Designing a minibinder against a Chitinimonas baseplate assembly protein

The binder covers a surface where a largely nonpolar helix face lies beside an exposed strand edge, with positively charged side chains around the rim. This surface belongs to the baseplate assembly protein of Chitinimonas sp. BJB300, and the sequence used may be one domain of it. Every structure and outcome here comes from computation, and none has been measured.

Target sequence: MHPHTGQTLTGIDHLKQSISCVLTTPIGSRVMRRDFGSLLPALIDQPINRATIAKLNAAVVMALLRWEPRIQLSRVLVAIGAQAGEVVVSIDCTRRDEAFRQQKLDLSLRLQMGART

Starting binder, 92 residues: MSKKEIKKEERRFQKKLKKKGLTISFNMDEDKFEFDLEMNDSDELKKKFIKAIEFMLQMMLKADDEDEDDEDSIEVPFVEFLEELFSFLLNQ

At the outset, the binder's second strand pairs through backbone hydrogen bonds with the target's strand around S74 to V78. The binder's second helix lies against the target's helix from A54 to R66, and its third helix reaches the target's R50. Each trial edits the template, meaning the best design so far, and is compared with it.

1. Q: What happens with D41S in a binder loop and M60F in the second helix?

A: The calculation strongly disfavors the pair. In the template, D41 forms a salt bridge with the target's R96, and M60 rests against the target's A54 and K55. Serine removes the charge, and a rigid ring may fit poorly where flexible methionine lies. The variant has no reliable placement on the target, so neither explanation can be checked.

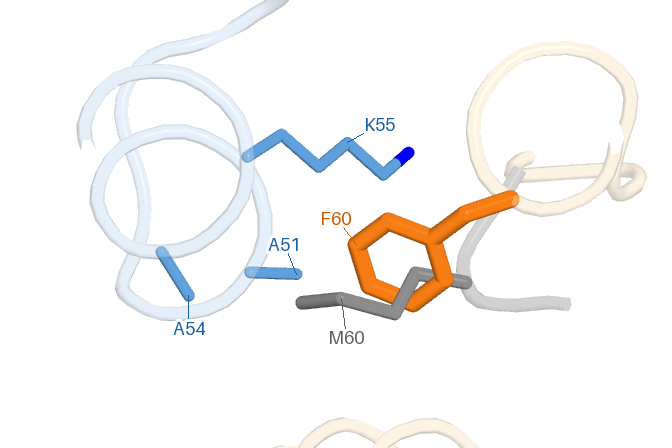
The M60F edit near the target's A51, A54 and K55, with the old side chain in gray, the new one in orange and target residues in blue. Each close-up shows one of several predicted models, with close polar atoms joined by dashes; the description keeps to bonds found in a majority of the models.

2. Q: How do K46F and L57R, both in the second helix, fare?

A: Computed binding goes down sharply, and no dependable complex emerges. The template's K46 touches the target's L65 and sits near the like charge of its R96, while L57 nestles among the target's L39, K55 and A58. Arginine would bring a positive charge into that mostly nonpolar contact beside a lysine, a plausible cost, though K46F may contribute.

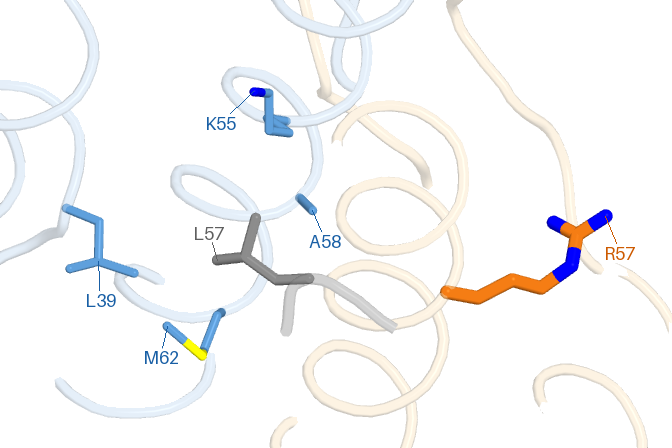
L57R, overlaid on the template's pose, with the target's L39, K55, A58 and M62.

3. Q: What about K32S in the second strand with D72M in the third helix?

A: This variant outperforms the template in silico and replaces it. K32 lies across the target's L77 and A79, whereas serine keeps only A79. Binder position 72 has no steady target contact with either side chain, and the binder's E71 loses its salt bridge to the target's R50. The contacts do not explain the gain, and neither edit can be credited alone.

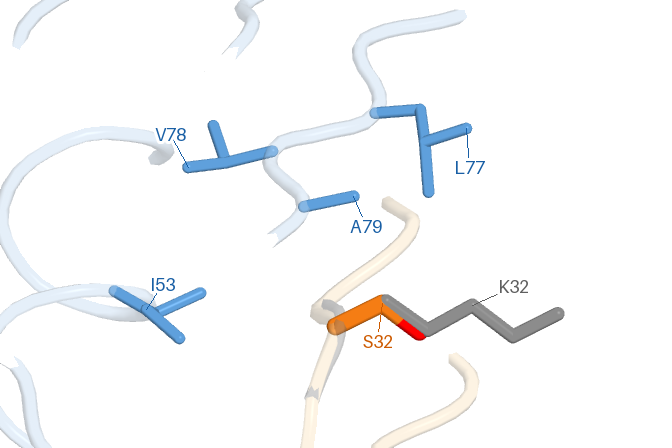
K32S beside the target's I53, L77, V78 and A79.

4. Q: Suppose the second strand takes F33M and the second helix takes L57G?

A: The design ranks far lower. Methionine keeps F33's hydrogen bonds to the target's N57 and V78 but loses its packing on the target's I53. Glycine gives up L57's contacts with the target's L39, K55, A58 and A59, and only grazes its M62. The binder's D64 also loses a salt bridge to the target's K55. Lost nonpolar packing is a likely cause, and glycine may also weaken the helix.

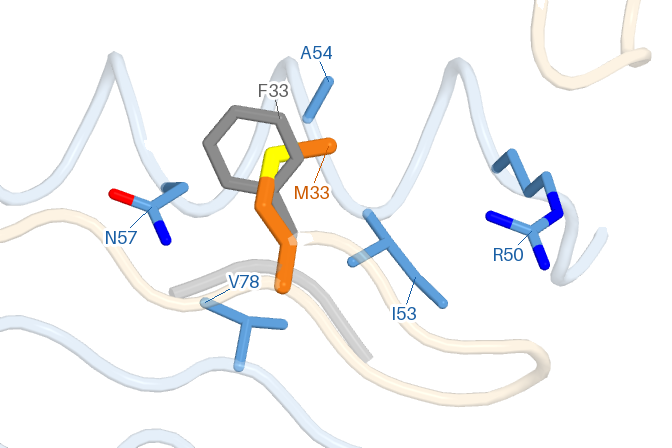
F33M with the target's R50, I53, A54, N57 and V78.

5. Q: Where do M28T in the first strand and S73E in the third helix lead?

A: They are predicted to diminish binding greatly. The template's M28 leans on the target's R50, and S73 just brushes the target's A51. Threonine may be too short to preserve the first contact, and glutamate adds charge to an already acidic stretch of the binder. With the variant's position uncertain, these remain guesses.

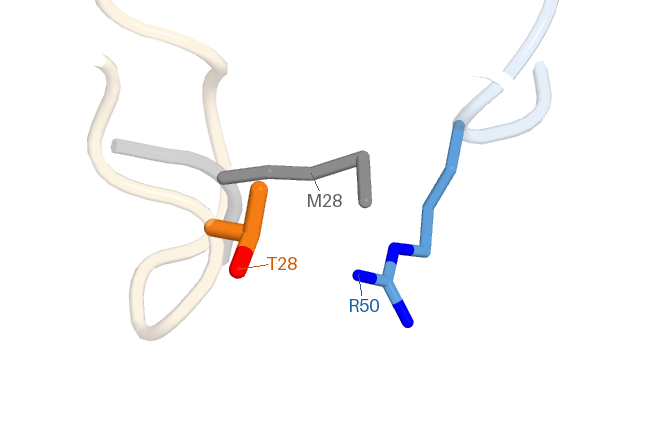
M28T next to the target's R50.

6. Q: What follows from combining K46F with L61E in the second helix?

A: The variant underperforms badly in silico and finds no convincing pose. In this template, K46 only skims the target's L65 and P69, while L61 packs against the target's K55. Glutamate could in principle pair with that lysine, but it sacrifices leucine's nonpolar surface. K46F appears in trial 2 as well, yet never alone, so its share is unknown.

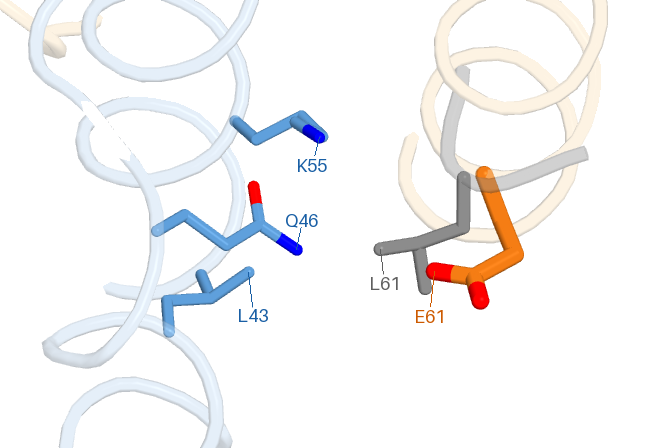
L61E, overlaid on the template's pose, near the target's L43, Q46 and K55.

7. Q: How does the second strand take F33R and L37R?

A: Computed binding falls steeply, leaving no trustworthy arrangement. The template's F33 sits on the target's I53, A54 and N57, and the backbones of F33 and L37 bond to the target's V78 and S74. Arginine can make the same backbone bonds, so the likelier problem is placing charged side chains against a nonpolar face with a positive rim.

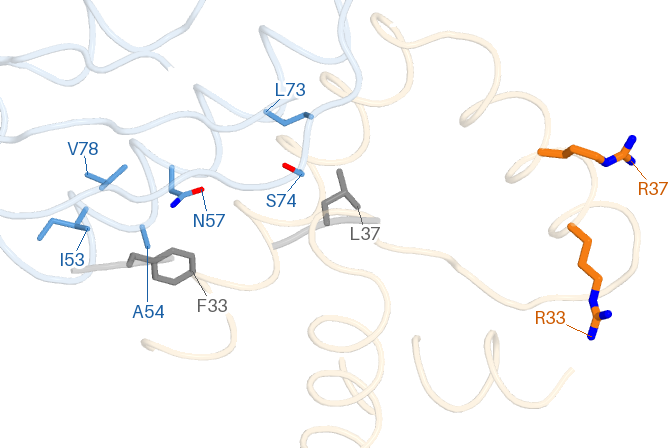
F33R and L37R, overlaid on the template's pose, with the target's I53, A54, N57, L73, S74 and V78.

8. Q: What is the effect of D41N in the loop and I53Q in the second helix?

A: The ranking is about level, and the template stays. Asparagine replaces D41's salt bridge to the target's R96 with a hydrogen bond. The binder's Q53 still packs on the target's V61 and M62, though it loses isoleucine's contact with A58. Each new side chain appears to preserve enough of the old one's role.

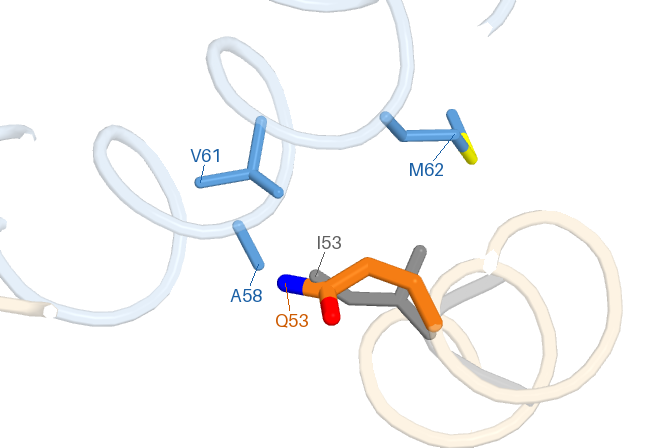
The binder's I53Q against the target's A58, V61 and M62.

9. Q: And D41F in the loop, together with E71D in the third helix?

A: The calculation disfavors this pair. Phenylalanine loses the bridge to the target's R96 and finds no steady partner, while D71 forms a salt bridge with the target's R50, which E71 hardly reaches. Packing shifts elsewhere: the binder's F26 gains the target's A54, but the binder's D31 loses its backbone bond to the target's I80. The new bridge seems insufficient to offset the losses.

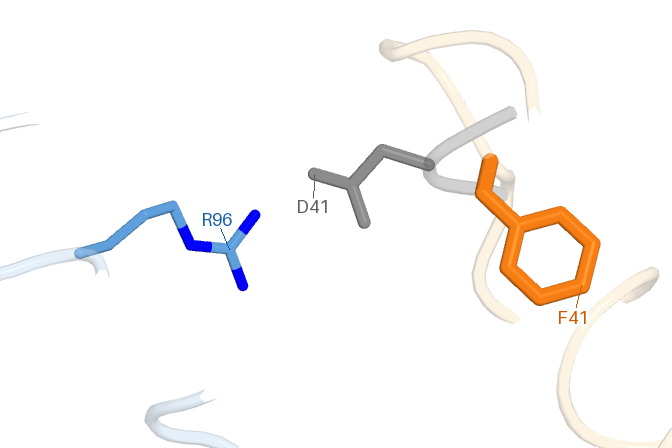
D41F near the target's R96.

10. Q: What do E54V and L57V do in the second helix?

A: The design ranks much lower, with no credible docked position. The template's E54 packs on the target's M62 and pairs with its R66, while L57 fills the space by the target's L39, K55, A58 and A59. Valine cannot form the salt bridge, has less reach than leucine and suits helices less well. Any of these could matter.

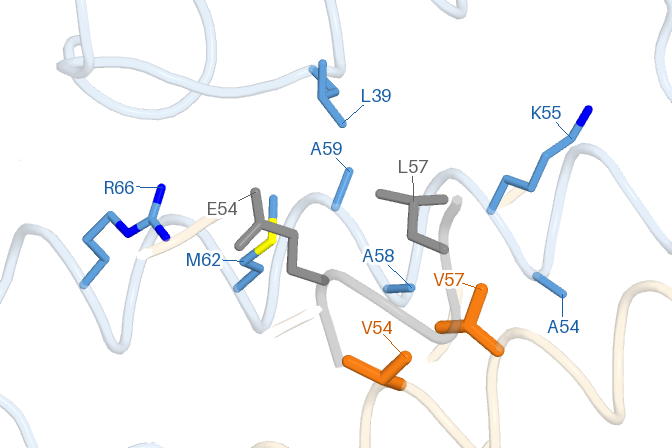
L57V and E54V, overlaid on the template's pose, with target residues including L39, A58, M62 and R66.

11. Q: How does F35Y in the second strand fare alongside D41K in the loop?

A: A large drop in binding is predicted, and the model cannot place the variant with confidence. The template's F35 packs on the target's V61 and makes a backbone bond to its V76. Tyrosine may bury a hydroxyl there without a partner. Lysine at binder position 41 would meanwhile face the target's R96 with a like charge, where aspartate attracts it.

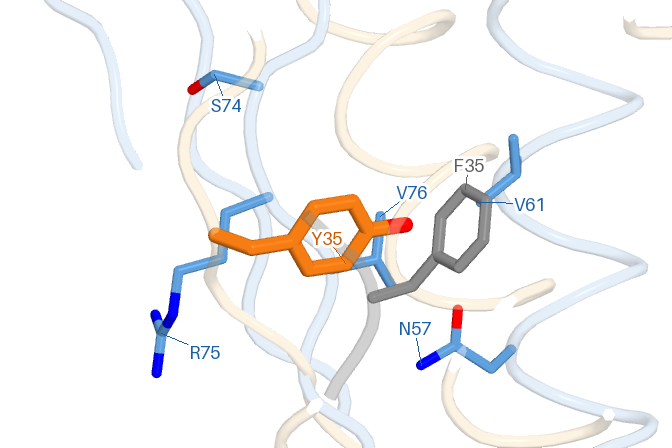
F35Y, overlaid on the template's pose, with the target's N57, V61, S74, R75 and V76.

12. Q: What comes of F33W in the second strand and K46W in the second helix?

A: The pair is heavily disfavored by the calculation and yields no settled complex. The template's F33 fits against the target's I53, A54 and N57, where a larger ring may crowd the strand pairing. K46 makes only glancing contact with the target's L65 and P69, but bulk there could also interfere.

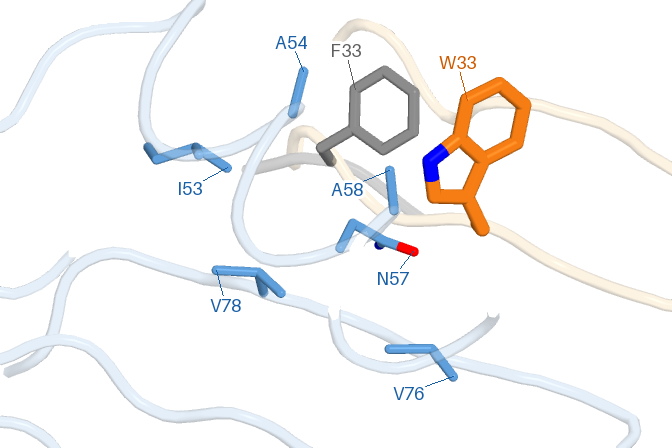
F33W, overlaid on the template's pose, with the target's I53, A54, N57, A58, V76 and V78.

13. Q: What happens with D36N in the second strand and E75Y in the third helix?

A: Computed binding goes up, and this variant becomes the template. Like aspartate, N36 only grazes the target's S74 and R75, and binder position 75 has no steady target contact before or after. Elsewhere, the binder's L37 and F78 gain packing on the target's L65 and A54, respectively, while the binder's L61 and I74 lose packing on the target's K55 and A54. The benefit may come indirectly from how the binder sits, and the edits cannot be separated.

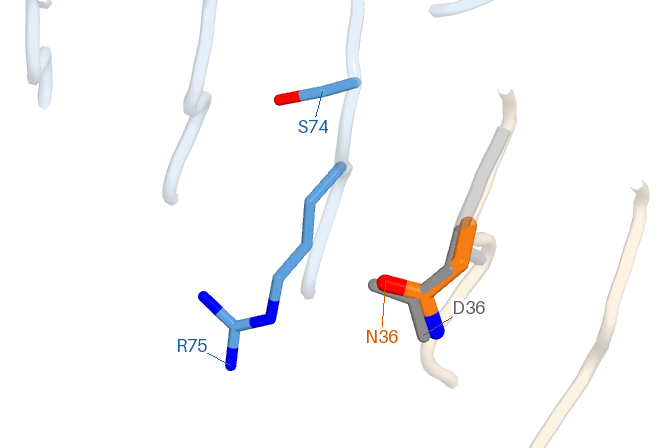
D36N beside the target's S74 and R75.

14. Q: What if E34D in the second strand accompanies D41K in the loop?

A: The variant falls far below the template in silico. Aspartate keeps E34's salt bridge with the target's R75 but no longer packs on its L77. K41 has no steady target contact, so the bridge to the target's R96 is gone. As in trial 9, the binder's D31 comes away from the target's I80, suggesting that local changes can loosen the far end of the strand pairing.

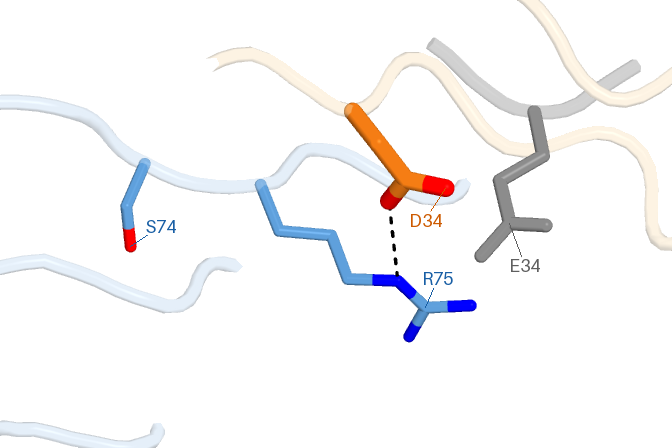
E34D with the target's S74 and R75, the old binder overlaid on the new pose.

15. Q: How do S32M and L37V, both in the second strand, compare?

A: They rank far lower. Methionine adds the target's L77 to serine's contact with A79. Valine keeps the backbone bond to the target's S74 and packs there, but loses L37's contact with the target's L65. The binder's F49 and F78 also lose the target's V61 and A54, respectively. Packing on the target's helix may matter more than extra contact along its strand.

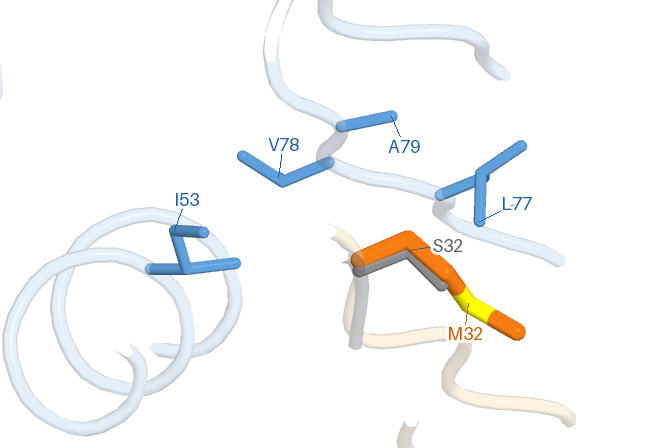
S32M beside the target's I53, L77, V78 and A79.

16. Q: What about L61I in the second helix with F78H in the third?

A: These edits are predicted to diminish binding substantially. L61 lightly touches the target's L39, L43, Q46 and K55, and isoleucine retains only the faint K55 contact. Histidine loses F78's packing on the target's A54, and the binder's F49 slips off the target's V61. A smaller, more polar ring plausibly covers this surface less well, though the change in leucine's shape may count too.

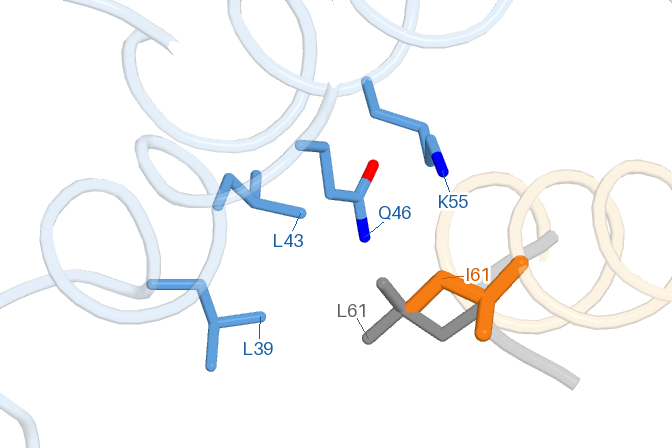
L61I near the target's L39, L43, Q46 and K55.

17. Q: Where do D41E in the loop and L57Y in the second helix leave the design?

A: Computed binding is essentially unchanged, so the template stands. Glutamate preserves the salt bridge with the target's R96. Tyrosine keeps the target's L39, K55 and A58, losing A59 but reaching L43 and M62. The binder's D70 gains a bridge to the target's R50, while the binder's L37, F49 and F78 lose packing on the target's helix. Gains and losses appear to balance.

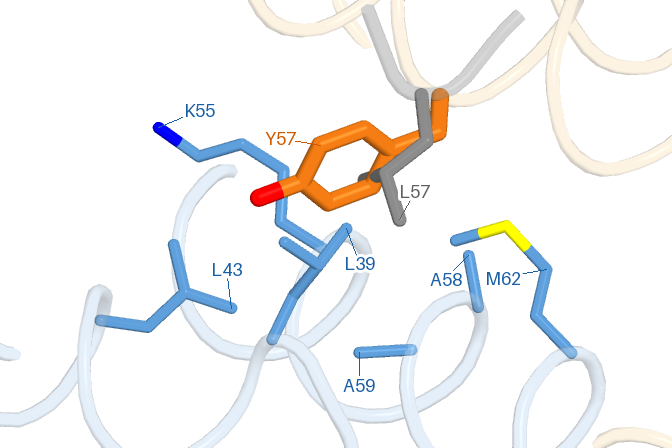
L57Y among the target's L39, L43, K55, A58, A59 and M62.

The best design overall comes from trial 13 and carries K32S, D72M, D36N and E75Y. It ranks far higher than the start, with a confidently predicted interface, although these edits make little direct contact with the target.

Final binder: MSKKEIKKEERRFQKKLKKKGLTISFNMDEDSFEFNLEMNDSDELKKKFIKAIEFMLQMMLKADDEDEDDEMSIYVPFVEFLEELFSFLLNQ

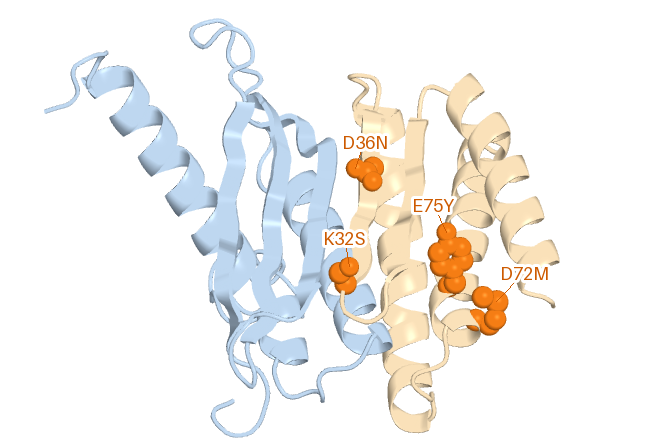
The whole final complex, with the target in pale blue, the binder in pale orange and the side chains that differ from the start as orange spheres.

What does this target want from a binder? Since the edits come in pairs, preferences at single positions are inferences. The predictions favor a strand whose backbone pairs with the target's S74, V76, V78 and I80, with nonpolar side chains covering the neighboring helix. On the binder, that means phenylalanine at 33 and 35 and leucine at 37, supported by F49, I50, I53, M60, I74 and F78. Binder position 57 seems to need a large, uncharged side chain, leucine or tyrosine, while position 53 tolerates glutamine.

Around the rim, the predictions favor the binder's E34, E54 and D41 facing the target's R75, R66 and R96, respectively. Glutamate or asparagine also appears acceptable at binder position 41, both keeping a link to that arginine. The changes to avoid are those found in the disfavored variants: positive charge at binder positions 33, 37, 41 or 57, shorter side chains at 37 or 57, and rings that are larger or more polar than phenylalanine at 33, 35 or 78.